# Editing a nanobody against a Chitinophagaceae response regulator receiver domain-containing protein

Target sequence: MEQPIKVLAIGRNEEIMTVLHRLLNAKEQRTGVTVTTDAEAVAACQQETFDIILFCAGVTPQEAAALTAKLRALQPRAVITRHFGGGSGLLENEIQNALAQRQ

Starting nanobody, numbered sequentially along the chain: QVQLQESGGGLVQPGGSLRLSCAASGDISGIIANGWYRQAPGHQRELVAVKDIDGYTKYTESVKGRFTISRDNARKMVYLQMNSLKPEDTAVYYCNADVLQRDGGEVYSEDYWGQGTQVTVSS

Structure prediction before any mutation:
Amino acid sequence: MEQPIKVLAIGRNEEIMTVLHRLLNAKEQRTGVTVTTDAEAVAACQQETFDIILFCAGVTPQEAAALTAKLRALQPRAVITRHFGGGSGLLENEIQNALAQRQ
Amino acid sequence: QVQLQESGGGLVQPGGSLRLSCAASGDISGIIANGWYRQAPGHQRELVAVKDIDGYTKYTESVKGRFTISRDNARKMVYLQMNSLKPEDTAVYYCNADVLQRDGGEVYSEDYWGQGTQVTVSS
Repeated sequence: MEQPIKVLAIGRNEEIMTVLHRLLNAKEQRTGVTVTTDAEAVAACQQETFDIILFCAGVTPQEAAALTAKLRALQPRAVITRHFGGGSGLLENEIQNALAQRQ
Repeated sequence: QVQLQESGGGLVQPGGSLRLSCAASGDISGIIANGWYRQAPGHQRELVAVKDIDGYTKYTESVKGRFTISRDNARKMVYLQMNSLKPEDTAVYYCNADVLQRDGGEVYSEDYWGQGTQVTVSS
């Protein structure tokens, strides 16, 4: 029996992250953890393994680059990418594209 | 409520350029991303370009380097500059807005769409 796809979403806008938390956990074969700070993101990656890590609204390019270096060390197999919007129709495509990138 | 209207489509020769415009009206304060999608006959609607509230952009691979999405908040306009057009770019192009809304304390997002503008690239 396969384990759920695990997604970590990192964003600064609490309302958007509330929507994303709902959407990421709406599917039986997927679970999502949403965080709003770098410290929370690192802590989550120390506690469990993720298949996909999404940078969401409010994370600047500089913040994303710096955090990616840390997260790759903790999660060498996770696909790290960006979600555009607040749970628009793009979320499912972004997840499917990320899953396709796994070897 | 957000209303979107595209313009600027037409017939153009391969190698030509077009600029699509999307006028937004209504309560646009909740827009968190703007996009352009296209649909060719017999195909599903596909993403062409998206620009989020932070200014990040993403393009489908086949248009990278040729198409540019831009936004003019003062004029409530979103544009798609399309250069080096190819016959495979022929499609109806749709403007999209992803809007964050509240209803009874619950937060959700909703996509709004224009009615589309035809782009035809033919010799």

Every structure and every verdict on binding below came from computation, with no experimental measurement behind it.

## 1. D52E+Y108D

With D52E+Y108D, the modelled interface deteriorated relative to the starting design. In CDR2, E52 kept the aspartate's salt bridge to target R82 and its contact with F84, and added a hydrogen bond to the G85 backbone. In CDR3, Y108 had only grazed target V19 and R22, whereas D108 formed a salt bridge with R22. Binder D54, however, lost its bridge to target R82. The cost could not be divided between the edits, and the starting design remained the current lead.

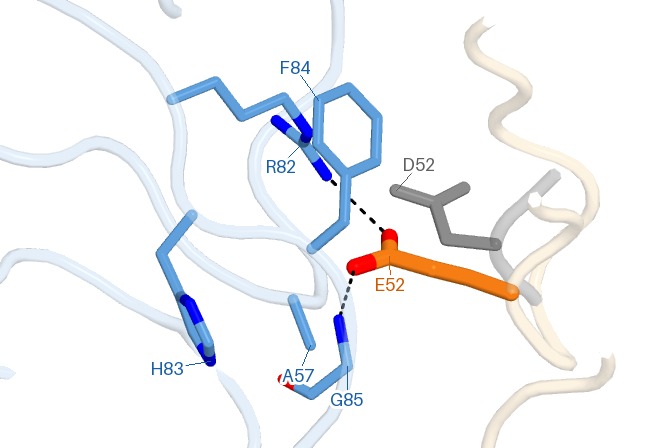
D52E beside target R82, F84 and G85, with the old side chain in gray, the new one in orange and target residues in blue. Each close-up shows one of several predicted models, with close polar atoms joined by dashes; the text goes by what most predictions agree on, which may be fewer bonds.

## 2. Y108L

Y108L alone made the modelled interface deteriorate. Leucine, like tyrosine, only brushed V19 and R22 on a target helix, so the contacts did not explain the result. The aromatic ring may have helped shape CDR3 in a way that a branched side chain could not.

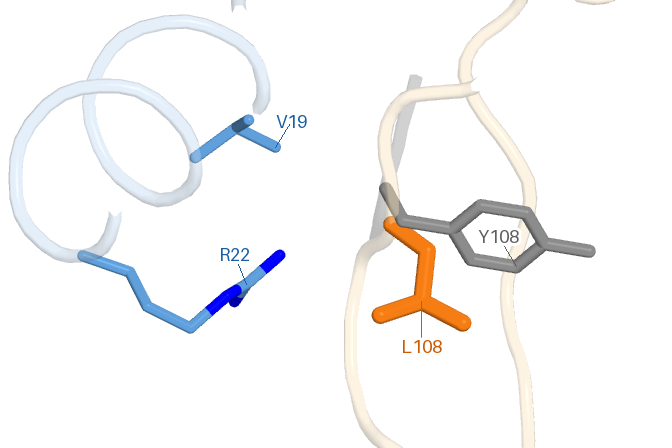
Y108L near target V19 and R22.

## 3. K58Y+Y108H

The modelled interface deteriorated under K58Y+Y108H. In CDR2, tyrosine lay against target F84 as lysine had, while H108 stayed at the fringe of target V19 and R22. The losses appeared elsewhere: binder V50 left target L90, binder D54 lost its salt bridge to R82, and binder D98 no longer rested against S88. This suggested a shift in how the nanobody sat, attributable to either edit or both.

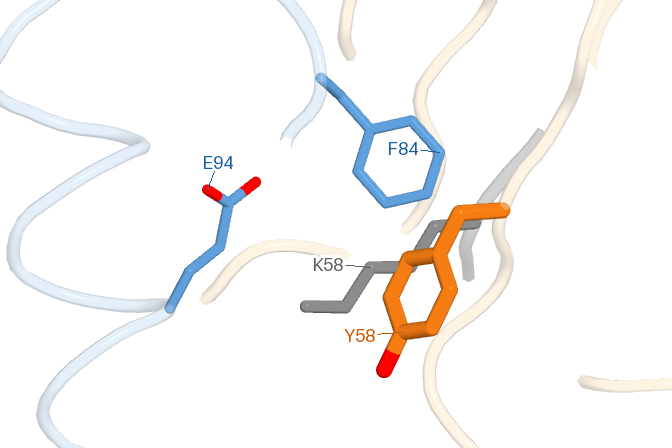
K58Y with target F84 and E94.

## 4. D54K

D54K caused the modelled interface to deteriorate sharply. This CDR2 aspartate had formed a hydrogen bond to the backbone of target G58 and a salt bridge with R82, whereas lysine found no stable partner. Binder D98 gained a hydrogen bond to the target G87 backbone, but packing was lost at target S88 and L90. Reversing the charge probably both removed an anchor and introduced repulsion from the arginine.

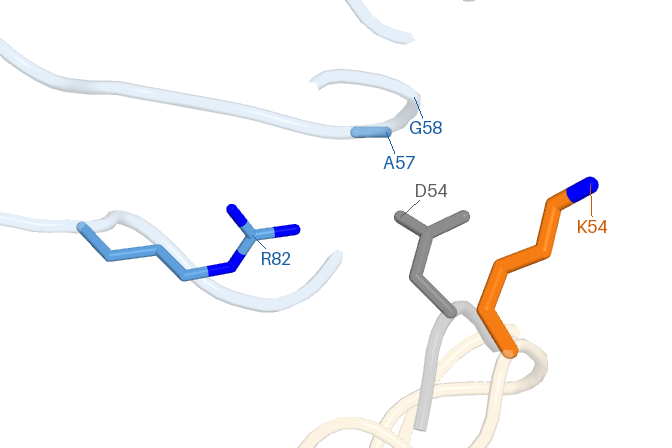
D54K beside target A57, G58 and R82.

## 5. Y108F

Y108F left the modelled interface essentially unchanged and was not carried forward. Phenylalanine skimmed target V19 and R22 just as tyrosine had. Set beside the leucine mutant, this suggested that the hydroxyl was dispensable and that the ring contributed something beyond direct contact.

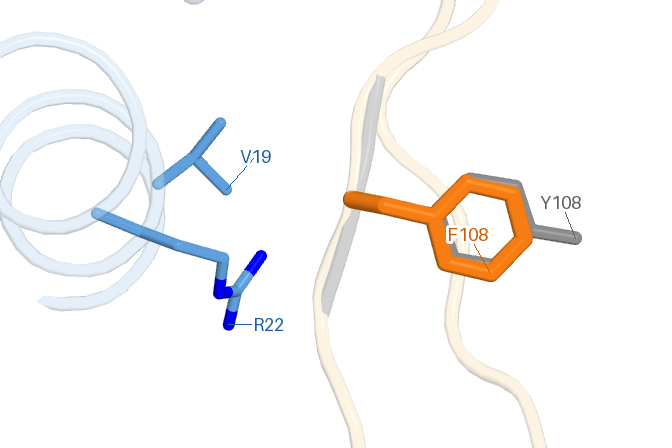
Y108F near target V19 and R22.

## 6. D52E

When D52E was made by itself, the modelled interface deteriorated. Glutamate preserved the salt bridge to target R82 and the packing against F84, and also reached the G85 backbone with a hydrogen bond. No lost contact accounted for the decline. The extra methylene may have fitted awkwardly or added flexibility that the new bond could not repay.

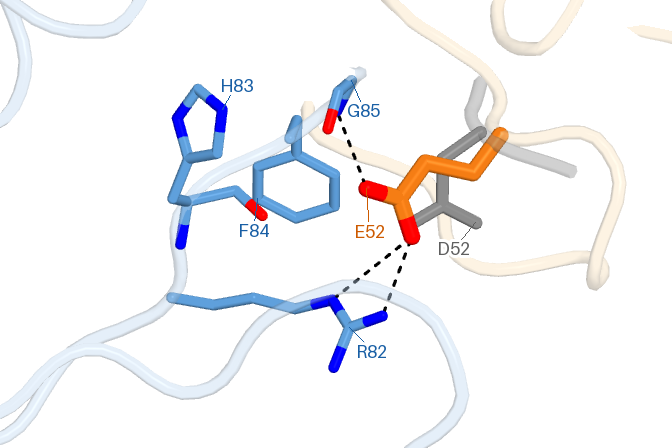
D52E among target R82, H83, F84 and G85.

## 7. V107P

V107P improved the modelled interface, and this mutant became the current lead. In CDR3, proline retained valine's packing against target E15 and V19 and its backbone hydrogen bond to R22, while also reaching T18 on the same helix. Binder D111 gained a hydrogen bond to target S88. Because proline restricts the backbone, it plausibly steadied the loop while laying a nonpolar ring along the helix.

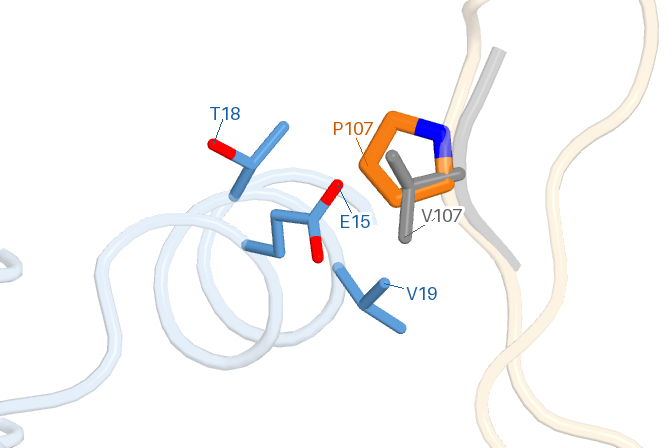
V107P against target E15, T18 and V19.

## 8. D111S

Adding D111S to the new lead made the modelled interface deteriorate. The CDR3 aspartate had nestled against target S88 and hydrogen-bonded to both that residue and the G89 backbone. Serine held none of these contacts, and binder S109 lost a bond to the target S88 backbone. A short, neutral side chain was probably a poor substitute for a carboxylate beside this glycine-rich loop.

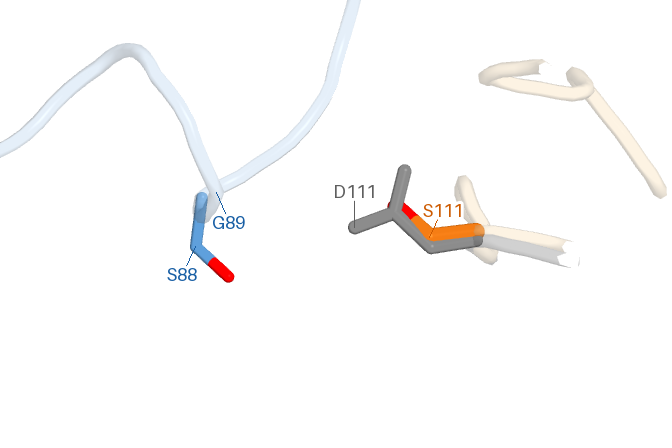
D111S beside target S88 and G89.

## 9. D52E

D52E was next made in the lead carrying P107, and the modelled interface deteriorated. Glutamate again kept target R82 and F84 and added the G85 backbone bond. Binder I32 gained contact with target G86, but binder Y56 lost its hydrogen bond to the target V59 backbone. The preference for the shorter acid thus held in both backgrounds.

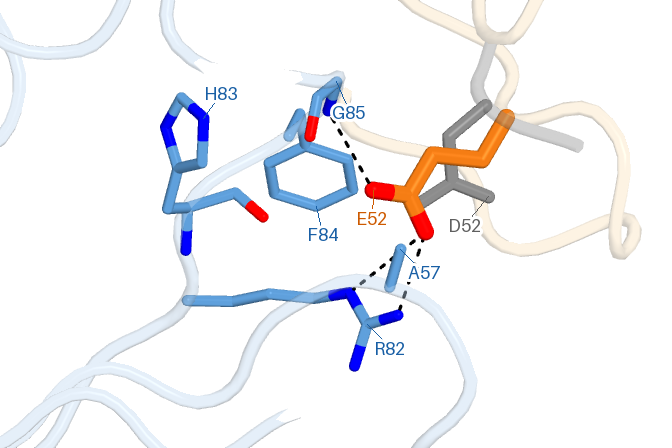
D52E with target A57, R82, F84 and G85.

## 10. L100N+P107V

L100N+P107V brought a large deterioration in the modelled interface. In CDR3, L100 had leaned on target E15, whereas asparagine made only glancing contact with E15, I16 and G86. Restoring valine gave up target T18. Binder E106 also lost its salt bridge to target R22, and binder S109 lost contacts with G86 and S88. The reversion undid an earlier gain, and the size of the drop hinted that the polar residue at 100 added a cost, although L100N was not tested alone.

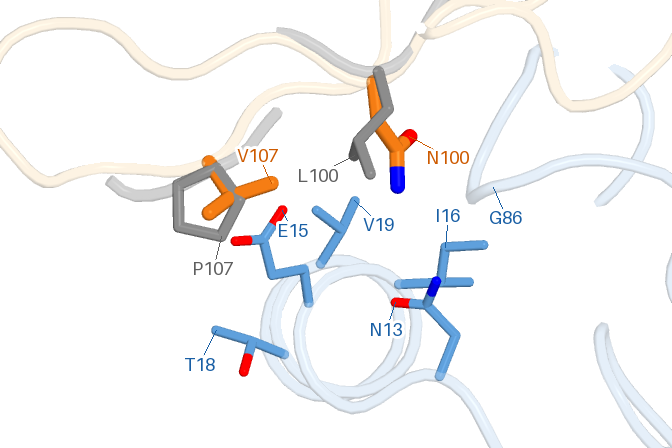
L100N and P107V with target E15, I16, T18, V19 and G86.

## 11. Y56F

The modelled interface held about level with Y56F, and the current lead was retained. Removing this CDR2 hydroxyl removed hydrogen bonds to the backbones of target V59 and T60, but the ring still met P61, R82 and F84 and now rested against T60. Binder S109 gained a bond to the target G87 backbone as binder D111 lost one to S88. The tyrosine's hydrogen bonds appeared to bring little net benefit.

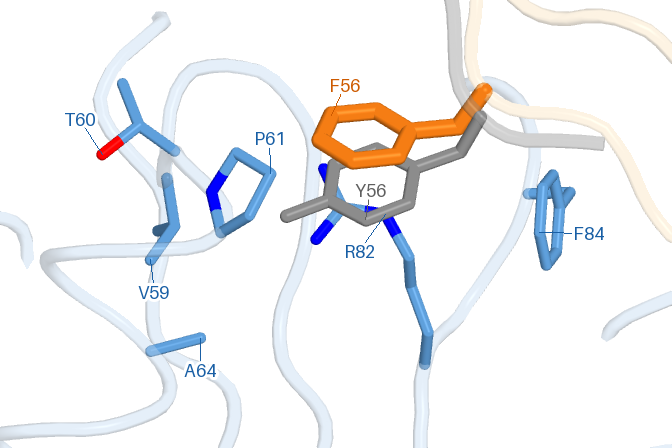
Y56F among target V59, T60, P61, R82 and F84.

## 12. D52A

After D52A, the modelled interface deteriorated severely. Alanine still touched target F84 but could not pair with R82. Its neighbors loosened too: binder D54 lost its bond to target G58, and binder Y56 lost its hold on V59 and P61. New CDR3 contacts with target E15, G86 and G87 did not compensate. The polar group at 52 may have helped position the surrounding loop.

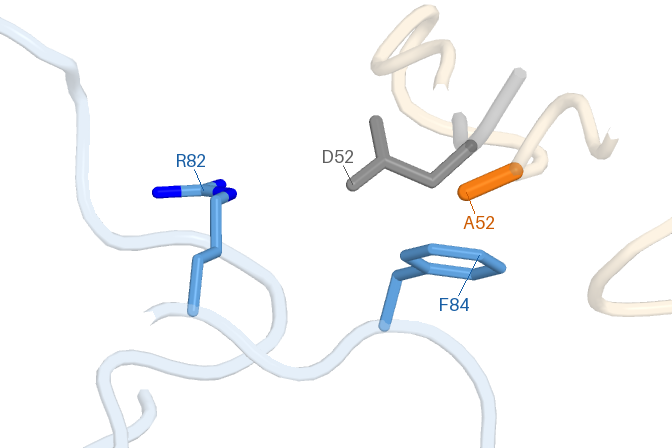
D52A beside target R82 and F84.

## 13. Y56L+D111E

With Y56L+D111E the modelled interface improved, and both edits joined P107 in the current lead. Leucine kept contact with target P61 and R82 but gave up F84 and tyrosine's bonds to the target backbone. E111 kept the packing against target S88 and the G89 backbone bond, without the hydrogen bond to S88. Binder D52 and D54 both lost their salt bridges to target R82. These thinner contacts did not explain the gain, and neither edit could be credited alone.

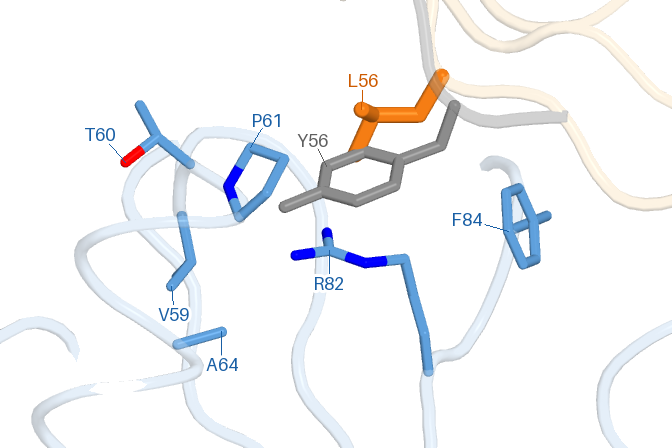
Y56L among target V59, T60, P61, R82 and F84.

## 14. K58L

K58L made little difference to the modelled interface and was not adopted. Leucine took over lysine's contact with target F84, while binder framework residue Y37 lost touch with target L90. Lysine had probably been using its hydrocarbon stem against the phenyl ring, a role leucine could also fill.

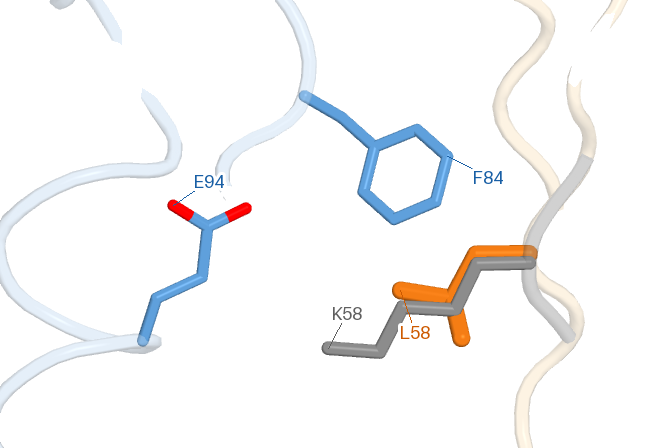
K58L with target F84 and E94.

## 15. I31V+D52N

Under I31V+D52N, the modelled interface stayed much the same, and the current lead stood. Neither residue at CDR1 position 31 made lasting contact, and N52 lay against target F84 as aspartate had. Binder Y37 and V50 left target L90, and binder E111 lost its G89 bond. With the salt bridge from position 52 already absent, a neutral polar group of similar size may have sufficed.

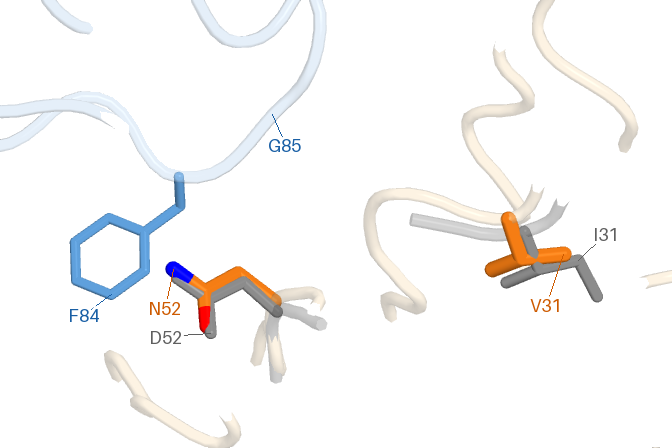
I31V and D52N with target F84 and G85.

## 16. L56W+S109R

The modelled interface deteriorated steeply with L56W+S109R. Tryptophan extended leucine's footprint to target F55, T60, A64 and F84 and bonded to the V59 backbone. In CDR3, arginine exchanged serine's hydrogen bond to the target G86 backbone for one to H83. Binder D52 regained its bridge to target R82, but binder Y37 and V50 lost L90, and binder D98 lost its S88 bond. One or both bulky residues may have displaced the nanobody from the glycine-rich loop and adjoining helix.

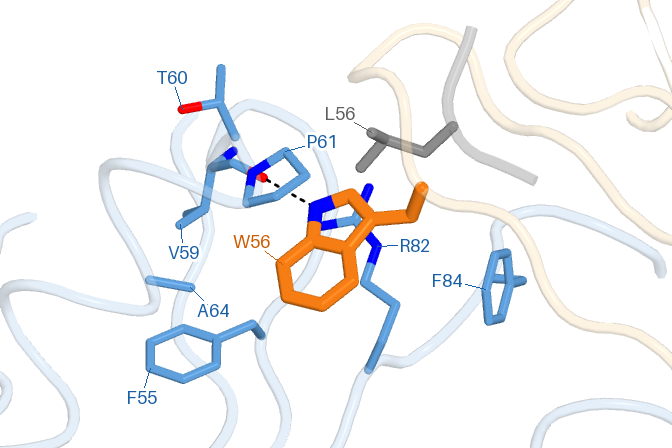
L56W among target F55, V59, T60, P61, A64, R82 and F84.

## 17. L56K

L56K led the modelled interface to deteriorate. Lysine stayed against target R82 but lost P61, and binder D98 lost its hydrogen bond to target S88. Binder D52 and D54 both recovered their bridges to R82 without rescuing the mutant. The site seemed to prefer an uncharged side chain covering the proline to a cation beside the arginine.

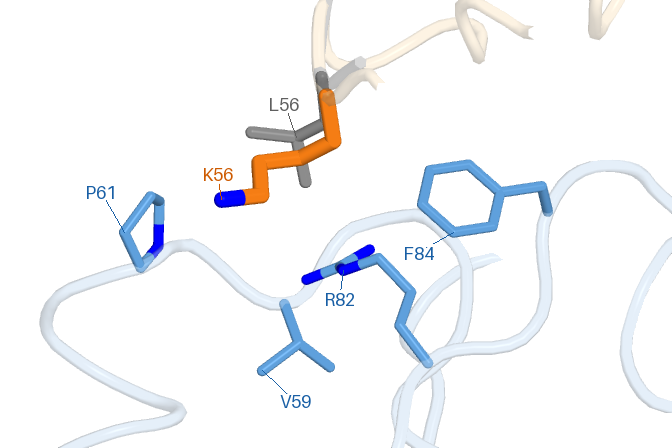
L56K near target V59, P61, R82 and F84.

## 18. L56I+L100K

With L56I+L100K, the modelled interface deteriorated greatly. Isoleucine kept target P61 and R82 and added F84, while K100 replaced leucine's packing against target E15 with a salt bridge. Binder D52 regained its bridge to target R82, but binder E111 lost its G89 backbone bond. The mostly richer contacts offered little explanation. Stripping water from the lysine or accommodating isoleucine's branching could have been costly, but the edits were not separated.

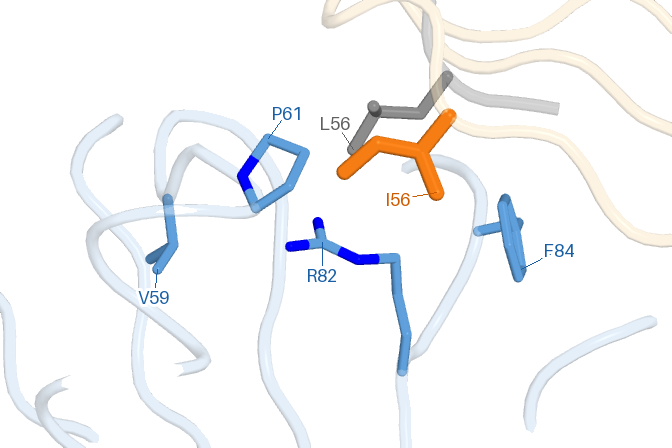
L56I near target V59, P61, R82 and F84.

## What the target wants from a binder

The best design overall was mutant 13, carrying Y56L+V107P+D111E. Its modelled interface improved on the start and was predicted with moderate confidence.

Final sequence: QVQLQESGGGLVQPGGSLRLSCAASGDISGIIANGWYRQAPGHQRELVAVKDIDGLTKYTESVKGRFTISRDNARKMVYLQMNSLKPEDTAVYYCNADVLQRDGGEPYSEEYWGQGTQVTVSS

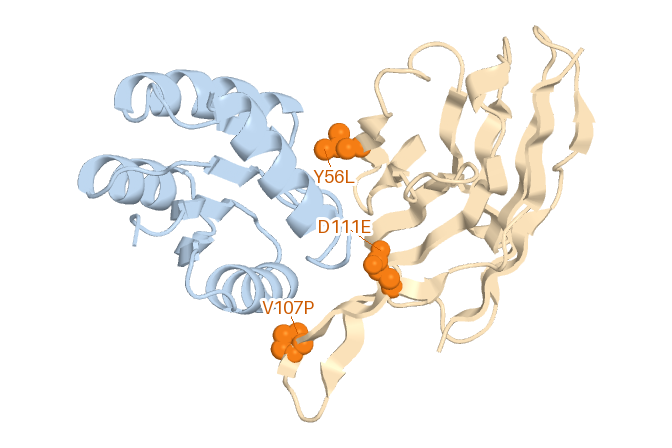
The final complex, with the target in pale blue, the binder in pale orange and the side chains changed by Y56L+V107P+D111E as orange spheres.

Along the target helix from E15 to R22, the predictions favored proline at binder position 107 and retention of L100, with binder R102 and E106 supplying complementary charges. Tyrosine or phenylalanine suited position 108 despite scant contact. The target's glycine-rich loop, G85 to G89, was held by hydrogen bonds from binder D98, S109 and an acidic residue at 111, with binder I32 packed alongside.

Around target G58, P61, R82 and F84, the predictions favored a short polar residue at binder position 52, aspartate at 54 and an uncharged, hydrophobic side chain at 56. Binder V50 and K58 covered target F84, while binder Y37, L47 and V50 covered target L90.

The single edits to avoid in these models were glutamate or alanine at 52, lysine at 54 or 56, leucine at 108 and serine at 111. Pairs that made position 100 polar or charged, or enlarged both 56 and 109, were strongly disfavored. Side-chain size and fit appeared to be better guides to predicted binding than added salt bridges or hydrogen bonds.